Substitutions in an antibody Fv against an excisionase family DNA binding protein

The starting design was an antibody Fv modelled against a largely helical face of an excisionase family DNA binding protein from Actinomycetes. All structures and binding changes described here were predicted by computation, and none was observed experimentally.

Starting design: VH: QVQLVQSGAEVKKPGASVKVSCKAFGYSFDYSLMHWVRQAPGQGLEWVGWILVRRGETRYAQKFQGRVTMTRDTSISTAYMELSRLRSDDTAVYYCAREANTLPGLYDDYWGQGTMVTVSS VL: DIQMTQSPSSVSASVGDRVTIACQASQSIDDWLNWYQQRPGKAPQLLIYKASSLFSGVPSRFSGSGSGTDFTLTINSLQPEDFATYYCQQDDPESYTFGGGTKLEIK

Target: MHPDTTPITLTVDQAAKRLGIGRTLMYALVSSGEVESVTIGRLRRVPVRCLDEYLNRLLTNPTHVPNAA

Predicted starting complex, target first:
Amino acid sequence: MHPDTTPITLTVDQAAKRLGIGRTLMYALVSSGEVESVTIGRLRRVPVRCLDEYLNRLLTNPTHVPNAA
Amino acid sequence: QVQLVQSGAEVKKPGASVKVSCKAFGYSFDYSLMHWVRQAPGQGLEWVGWILVRRGETRYAQKFQGRVTMTRDTSISTAYMELSRLRSDDTAVYYCAREANTLPGLYDDYWGQGTMVTVSS
Amino acid sequence: DIQMTQSPSSVSASVGDRVTIACQASQSIDDWLNWYQQRPGKAPQLLIYKASSLFSGVPSRFSGSGSGTDFTLTINSLQPEDFATYYCQQDDPESYTFGGGTKLEIK
């Protein structure tokens, strides 16, 4: 039986690809704190759990849609 | 349908400021990132900066640091770009362009119609 | 800042031709590269994202390839509506940089 080698933290680039969004948006989400991250040494890492929590917030929050003018 | 509607053309003198608005329709404005991009007559595209709408966090191209401010008013789904200390080489069409953050992770990138800003003495 | 270099700056071609446009980044950007089309007097429109993914509604005659520093946009069997200016664009939070553009003109 092989151990699970899937990392539990991701680089910001890996997190963007996992969510299927652009790099600029992912960095903005992490920089602003919308997606929680940690620092391990000099590395900024996004725990997979934090991506799941962000996704859950989007799925459960009402979204504002502007009315047509 | 997704639409970005920008304010009308502006004529300004050097040293003045301009504030361009971009009103969003048909999508979740609060969960979006808005880029501003300009294009001088006959020239290529030049990125000015972005604003993350929900948090108000911004990033500006180094060229514009200290002269540009990007803001938004989520109650009217409108983003703003203000450029100060205008020079003649700021004459350009200024576009807002949305970057969506909706799942399942497709890029969804929409542009406003552009706002001509003319700076002349 | 990452510099994006497009070549050629202009190209003349006929309807039905195959055209290839190159974009080079000054350092590796992985596959974080977009391609835009701008028709005269219009705002740019997204064609390709993440180097090779075709945006919804874009005809399949458009394709993108590359990673790292060297990228290519290919247009197969040119149509009259394809005569426009094409920009590569690096997806970076600090430098959302466009290439200088490639104007595709009718021969």

Numbering is sequential along each chain. Antibody residues are marked heavy or light, and all others belong to the target. Light Trp32 lay against the target surface running from Asp13 to Arg23, while light Asp30 and Asp31 formed salt bridges with target Lys17. Light Asp91 and Asp92 held the start of a helix at target Arg23 and Thr24. Heavy CDR2 reached from Thr24 to Glu34, and heavy CDR1 extended to Leu58 and Thr63. Heavy CDR3 made firm contact only through heavy Glu99, at target Leu25.

The first mutant combined heavy Tyr31Phe with light Asp91Glu. The tyrosine had touched Leu58 and Thr63, and the aspartate had sat against Gly22 while hydrogen bonding to Arg23 and Thr24. Computed binding went down. The phenylalanine met Leu58 and Asn61, the glutamate held only Arg23, and light Asp92 lost its salt bridge to Arg23 and backbone bond to Thr24. The longer acid may have disturbed this close polar fit.

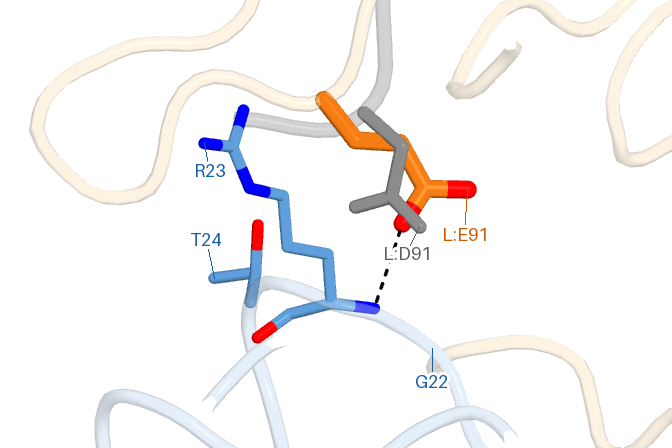
Light Asp91Glu beside Gly22, Arg23 and Thr24, with the old side chain gray, the new one orange and target residues blue. In every panel, a dashed line is a polar contact in that particular model; only those that persist from model to model count as bonds in the text.

Heavy Asp30Tyr/Ala100Tyr and light Pro93Tyr came next. Only the proline had made steady contacts, with Arg23, Thr24 and Tyr27. The mutant ranked lower than the starting design. Heavy Tyr100 reached Ile21 and Gly22, but light Tyr93 kept only target Tyr27, and light Asp92 lost its salt bridge. The rigid proline may have helped shape that loop.

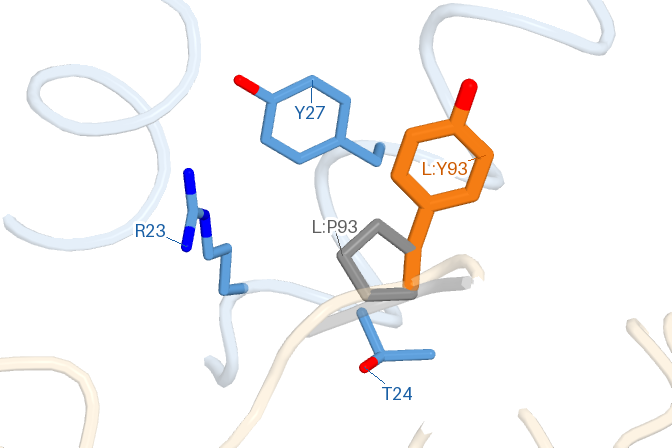
Light Pro93Tyr with target Arg23, Thr24 and Tyr27.

Heavy Tyr31Phe/Thr102Val was paired with light Glu94Asp. The tyrosine had rested on Leu58 and Thr63, while the others had no lasting contact. Predicted affinity increased, and this mutant became the current lead. The phenylalanine lay against Leu58 and Asn61, the valine grazed Leu19 and Ile21, and the aspartate stayed off the target. Added nonpolar character may have helped, although no substitution was isolated.

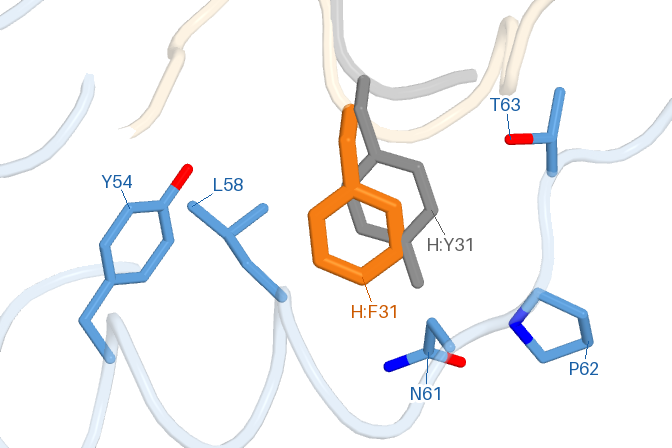
Heavy Tyr31Phe with target Tyr54, Leu58, Asn61 and Thr63.

On this lead, heavy Ala100Gln and light Asp91Glu replaced a marginal contact with Leu25 and the acid bonded to Arg23 and Thr24. The modelled interface deteriorated sharply. The glutamine only brushed Ile21 and Leu25, the glutamate retained just the Arg23 backbone bond, and light Asp92 again lost its polar contacts. New hydrogen bonds elsewhere apparently did not compensate.

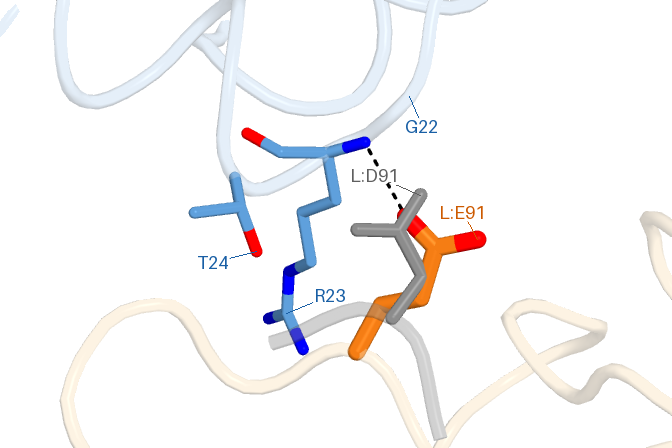
Light Asp91Glu with target Gly22, Arg23 and Thr24.

Heavy His35Arg/Glu99Met altered a histidine at the edge of Thr24 and a glutamate resting on Leu25. The pair was predicted to weaken binding. Methionine preserved the Leu25 contact, and arginine found no stable partner. The contacts explain little, though a bulky positive residue may fit poorly at the base of the loops.

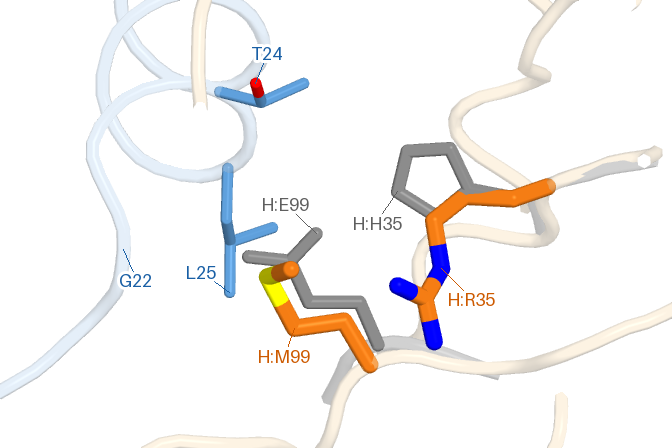
Heavy His35Arg/Glu99Met with target Gly22, Thr24 and Leu25.

Light Tyr96Leu, tested alone, replaced a ring lying against Thr24. Predicted affinity decreased. Leucine scarcely reached Thr24, light Trp32 and Asp91 both lost contact with target Gly22, and light Asp91 lost its bond to the Thr24 backbone. The ring probably supported its neighbours as well as touching the target.

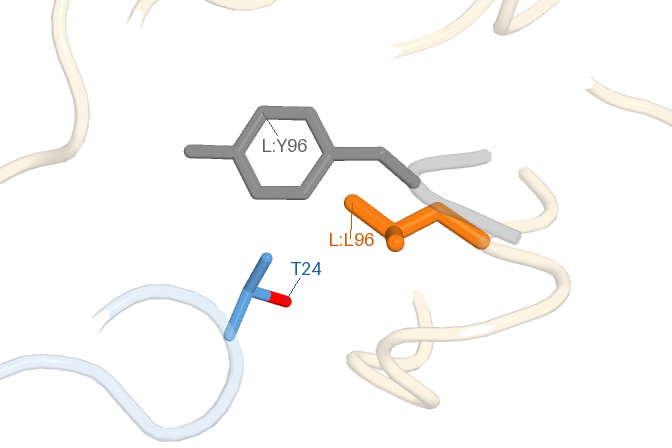
Light Tyr96Leu with target Thr24.

Heavy Leu33Ile/Asn101His was combined with light Pro93Lys. The leucine had contacted Thr24 and Leu25, the asparagine had skimmed Ile21, Leu25 and Leu58, and the proline had met Arg23, Thr24 and Tyr27. This mutant ranked far lower. It could not be placed reliably on the target, so no contacts were available to explain the loss.

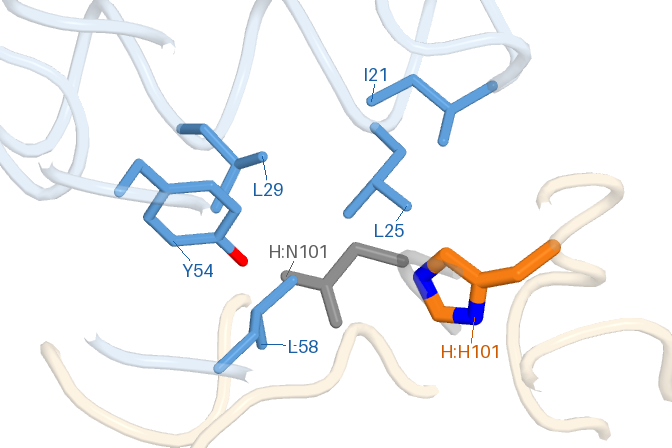
Heavy Asn101His, overlaid on the current lead's pose, with target Ile21, Leu25, Leu29, Tyr54 and Leu58.

Heavy Asn101Leu changed only the asparagine lying loosely beside Ile21, Leu25 and Leu58. Computed binding went up, making this the current lead. Leucine settled against Leu19, Ile21 and Leu58. In addition, heavy Phe31 gained target Tyr54, heavy Pro104 gained target Leu59, and heavy Tyr107 bonded to the Gly22 backbone. A nonpolar side chain probably suited this hydrophobic patch better than an amide, which is costly to bury without hydrogen bond partners.

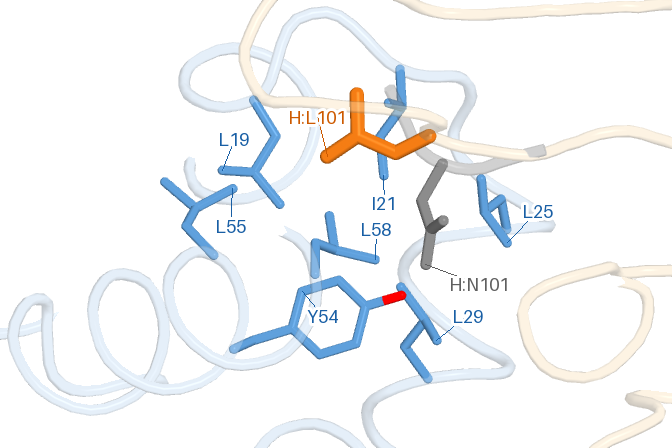
Heavy Asn101Leu among target residues including Leu19, Ile21, Tyr54 and Leu58.

Heavy Ala100Gln and light Asp91Glu were then applied to the new lead, where the alanine still bordered Leu25 and the aspartate still bonded to Arg23 and Thr24. The modelled interface deteriorated. This time glutamate reproduced the aspartate's contacts, yet light Asp92 lost its bonds and heavy Leu101 left target Leu19. The extra methylene may have been accommodated at the expense of its neighbour.

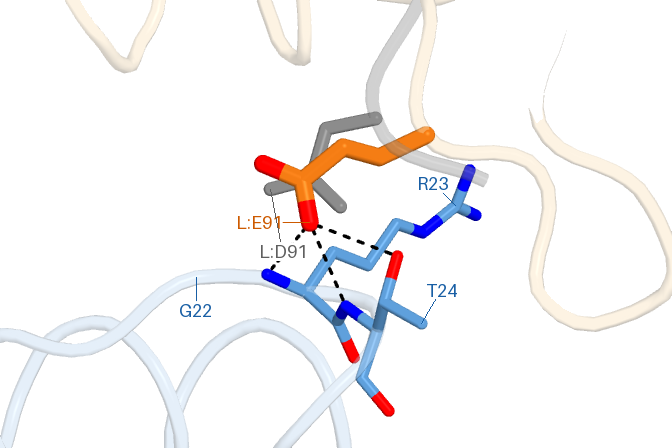
Light Asp91Glu next to target Gly22, Arg23 and Thr24.

Heavy Tyr27Met/Leu52Tyr replaced a tyrosine in faint contact with Thr63, His64 and Val65 and a leucine set against Ala28 and Leu29. These substitutions were predicted to strengthen binding and were carried into the current lead. Methionine remained peripheral, whereas heavy Tyr52 contacted target Leu29, Ser32 and Glu34 and hydrogen bonded to Glu34. Heavy Phe31 added target Glu34 and Arg57, and heavy Leu33 added target Ala28. The new tyrosine, offering both a ring and a hydroxyl, was the likelier contributor, but it was not tested alone.

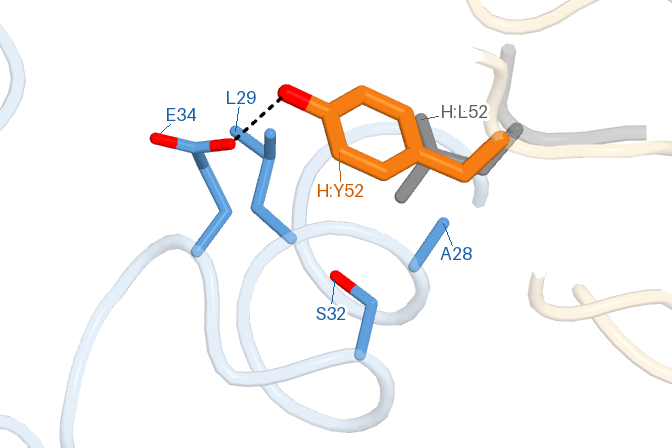
Heavy Leu52Tyr with target Ala28, Leu29, Ser32 and Glu34.

Heavy Leu33Asn/Tyr52Leu/Leu101Thr changed the residues facing, respectively, Thr24, Leu25 and Ala28, the Glu34 region, and the Leu19, Ile21 and Leu58 patch. Predicted affinity decreased greatly. Asparagine kept only Leu25, the Glu34 hydrogen bond disappeared, and threonine touched Ile21 and Tyr54 but neither Leu19 nor Leu58. Reduced nonpolar coverage at several sites probably contributed.

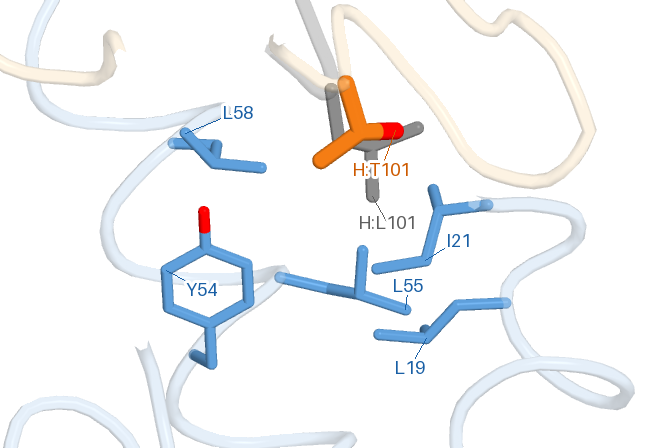
Heavy Leu101Thr with target Leu19, Ile21, Tyr54, Leu55 and Leu58.

Heavy Ala100Met lengthened the side chain at the margin of Leu25. Computed binding was essentially unchanged, and the lead was retained. Methionine reached His64, while heavy Arg55 lost contact with target Glu34. The position seemed to have room for a larger residue but little to gain from this one.

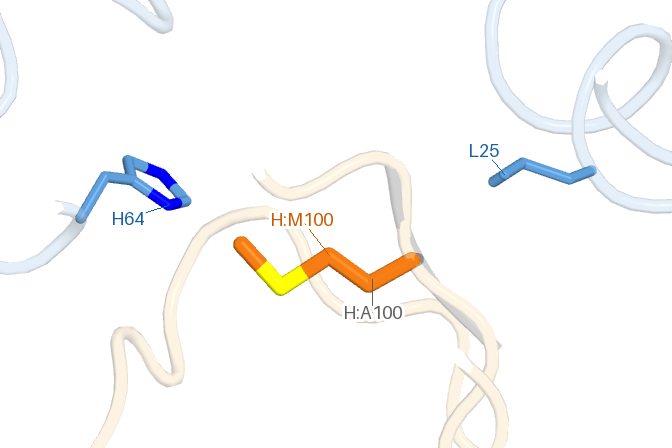
Heavy Ala100Met with target Leu25 and His64.

Heavy Arg55Ala/Leu101Gln was joined by light Asp91Ser. The arginine had spanned Ser32 to Glu34, the leucine had occupied the hydrophobic patch, and the aspartate had bonded to Arg23 and Thr24. Computed binding went down steeply. All the replacements made only glancing contacts, the Fv shifted, and heavy Phe31 lost target Glu34, Tyr54 and Arg57. Several anchors were probably loosened together, leaving their separate costs unknown.

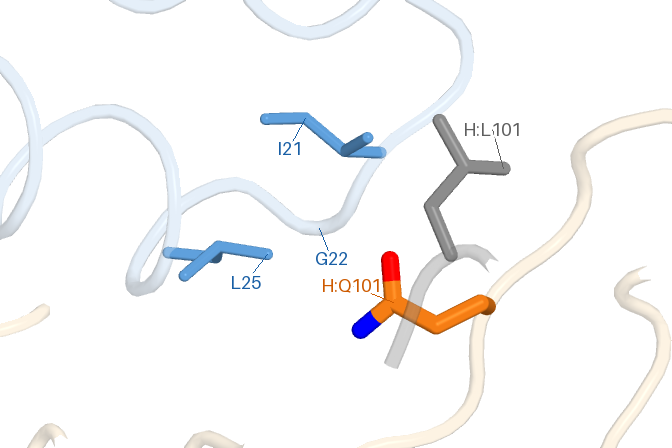
Heavy Leu101Gln with target Ile21, Gly22 and Leu25, the current lead being overlaid on the new pose.

Heavy Leu33Val and light Asp91Glu shortened the residue covering Thr24, Leu25 and Ala28 and lengthened the acid at Arg23 and Thr24. The result ranked much lower. Valine no longer reached Ala28, glutamate made only a backbone bond to Arg23, and the Fv moved on the target. Side chain length may have mattered at both sites.

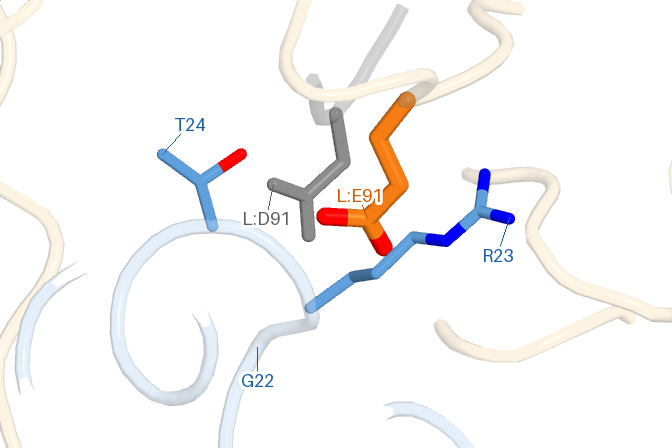
Light Asp91Glu alongside target Gly22, Arg23 and Thr24.

Heavy Ser28Lys/Arg55Lys replaced a serine just within reach of Thr63 and His64 and the arginine bonded to the Ser32 backbone. Predicted affinity stayed about level, so neither substitution was kept. Heavy Lys55 lost that bond but still touched target Ser32 and Glu34, while heavy Lys28 bonded to the Leu58 backbone. The gain and loss may have cancelled, or both may have been minor.

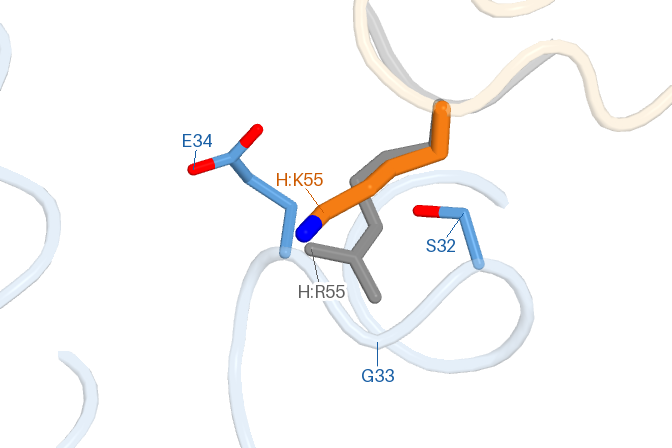
Heavy Arg55Lys with target Ser32, Gly33 and Glu34.

Heavy Leu33Val was also paired with light Trp32Asn. The leucine had covered Thr24, Leu25 and Ala28, and the tryptophan had bonded to Asp13 while lying across Ala16, Lys17, Gly22 and Arg23. The combination was predicted to weaken binding severely. Asparagine retained only Arg23, valine lost Ala28, and the Fv was displaced. A small amide probably could not replace the broad indole surface, though the valine may have shared responsibility.

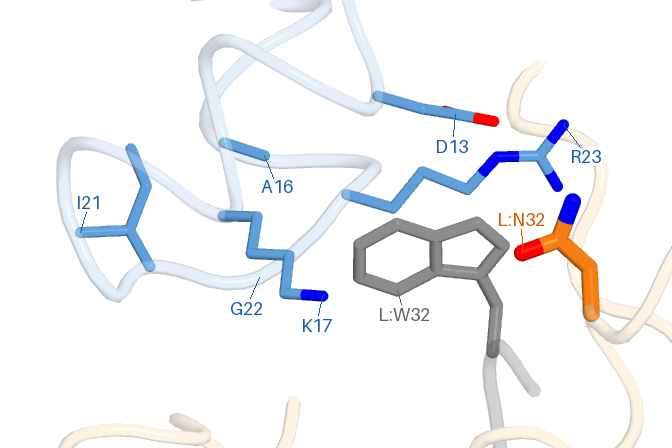
Light Trp32Asn with target Asp13, Ala16, Lys17, Gly22 and Arg23.

Heavy Met27Tyr and light Asp91Glu changed the methionine loosely adjoining Thr63 to Val65 and the aspartate holding Arg23 and Thr24. The modelled interface deteriorated markedly. The tyrosine made no lasting contact, glutamate held Arg23 but not Thr24, and the Fv shifted, with heavy Phe31 losing target Glu34, Tyr54 and Arg57. Every mutant containing light Asp91Glu had ranked lower, which implicated that substitution without isolating it.

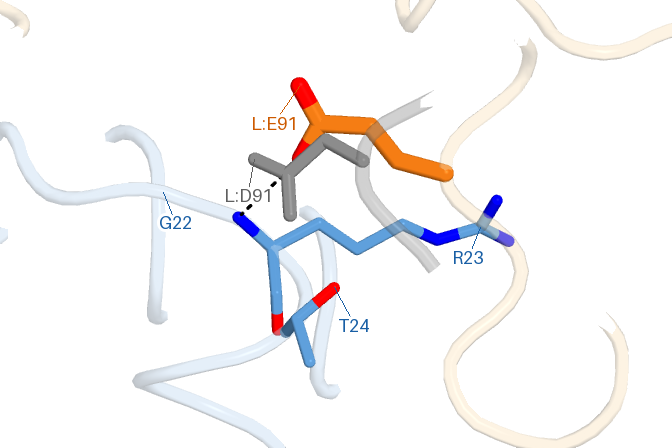
Light Asp91Glu facing target Gly22, Arg23 and Thr24.

Heavy Tyr52Phe/Tyr107Leu replaced one tyrosine bonded to Glu34 and another that touched Ile21 and Leu25 and bonded to the Gly22 backbone. A large decrease in predicted affinity followed. Phenylalanine kept the ring contacts without the hydrogen bond, leucine kept only Ile21, and heavy Phe31 again lost target Glu34, Tyr54 and Arg57. Either or both hydroxyls may have helped position the heavy chain, as may the ring at heavy 107.

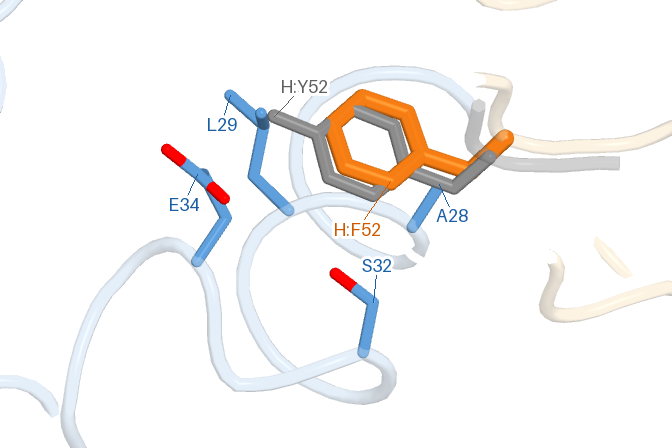
Heavy Tyr52Phe with target Ala28, Leu29, Ser32 and Glu34.

The best design overall carried heavy Tyr27Met/Tyr31Phe/Leu52Tyr/Asn101Leu/Thr102Val and light Glu94Asp. It ranked far higher than the starting design, and its interface was predicted with confidence.

Final design: VH: QVQLVQSGAEVKKPGASVKVSCKAFGMSFDFSLMHWVRQAPGQGLEWVGWIYVRRGETRYAQKFQGRVTMTRDTSISTAYMELSRLRSDDTAVYYCAREALVLPGLYDDYWGQGTMVTVSS VL: DIQMTQSPSSVSASVGDRVTIACQASQSIDDWLNWYQQRPGKAPQLLIYKASSLFSGVPSRFSGSGSGTDFTLTINSLQPEDFATYYCQQDDPDSYTFGGGTKLEIK

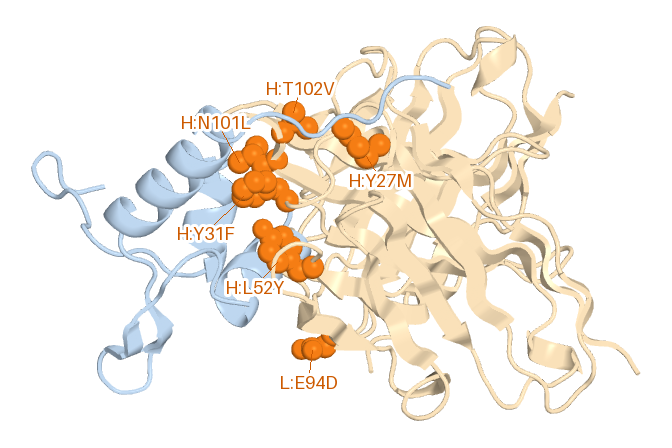
The final complex, with the target pale blue, the Fv pale orange and side chains that differ from the starting design as orange spheres.

The predictions favored a binder that covers the target's hydrophobic face and makes closely fitted polar contacts around it. The clearest preference was for leucine at heavy 101, against target Leu19, Ile21 and Leu58. Combined substitutions also supported leucine at heavy 33 over target Leu25 and Ala28, and tyrosines at heavy 52 and 107 for bonding to target Glu34 and the Gly22 backbone. Heavy Phe31 supplied a ring against target Tyr54, Arg57 and Leu58. On the light chain, the favored arrangement placed the broad ring of light Trp32 between target Asp13 and Arg23, and the short acids light Asp91 and Asp92 at target Arg23 and Thr24, supported by light Pro93 and Tyr96.

The predictions disfavored leucine at light 96 and, on the weaker evidence of combined substitutions, polar residues at heavy 101, smaller or beta-branched residues at heavy 33, and a longer or uncharged residue at light 91. The same kind of evidence argued against replacing light Trp32 or light Pro93, and against heavy His35Arg/Glu99Met. Methionine at heavy 100 and paired lysines at heavy 28 and 55 were tolerated but brought no computed gain.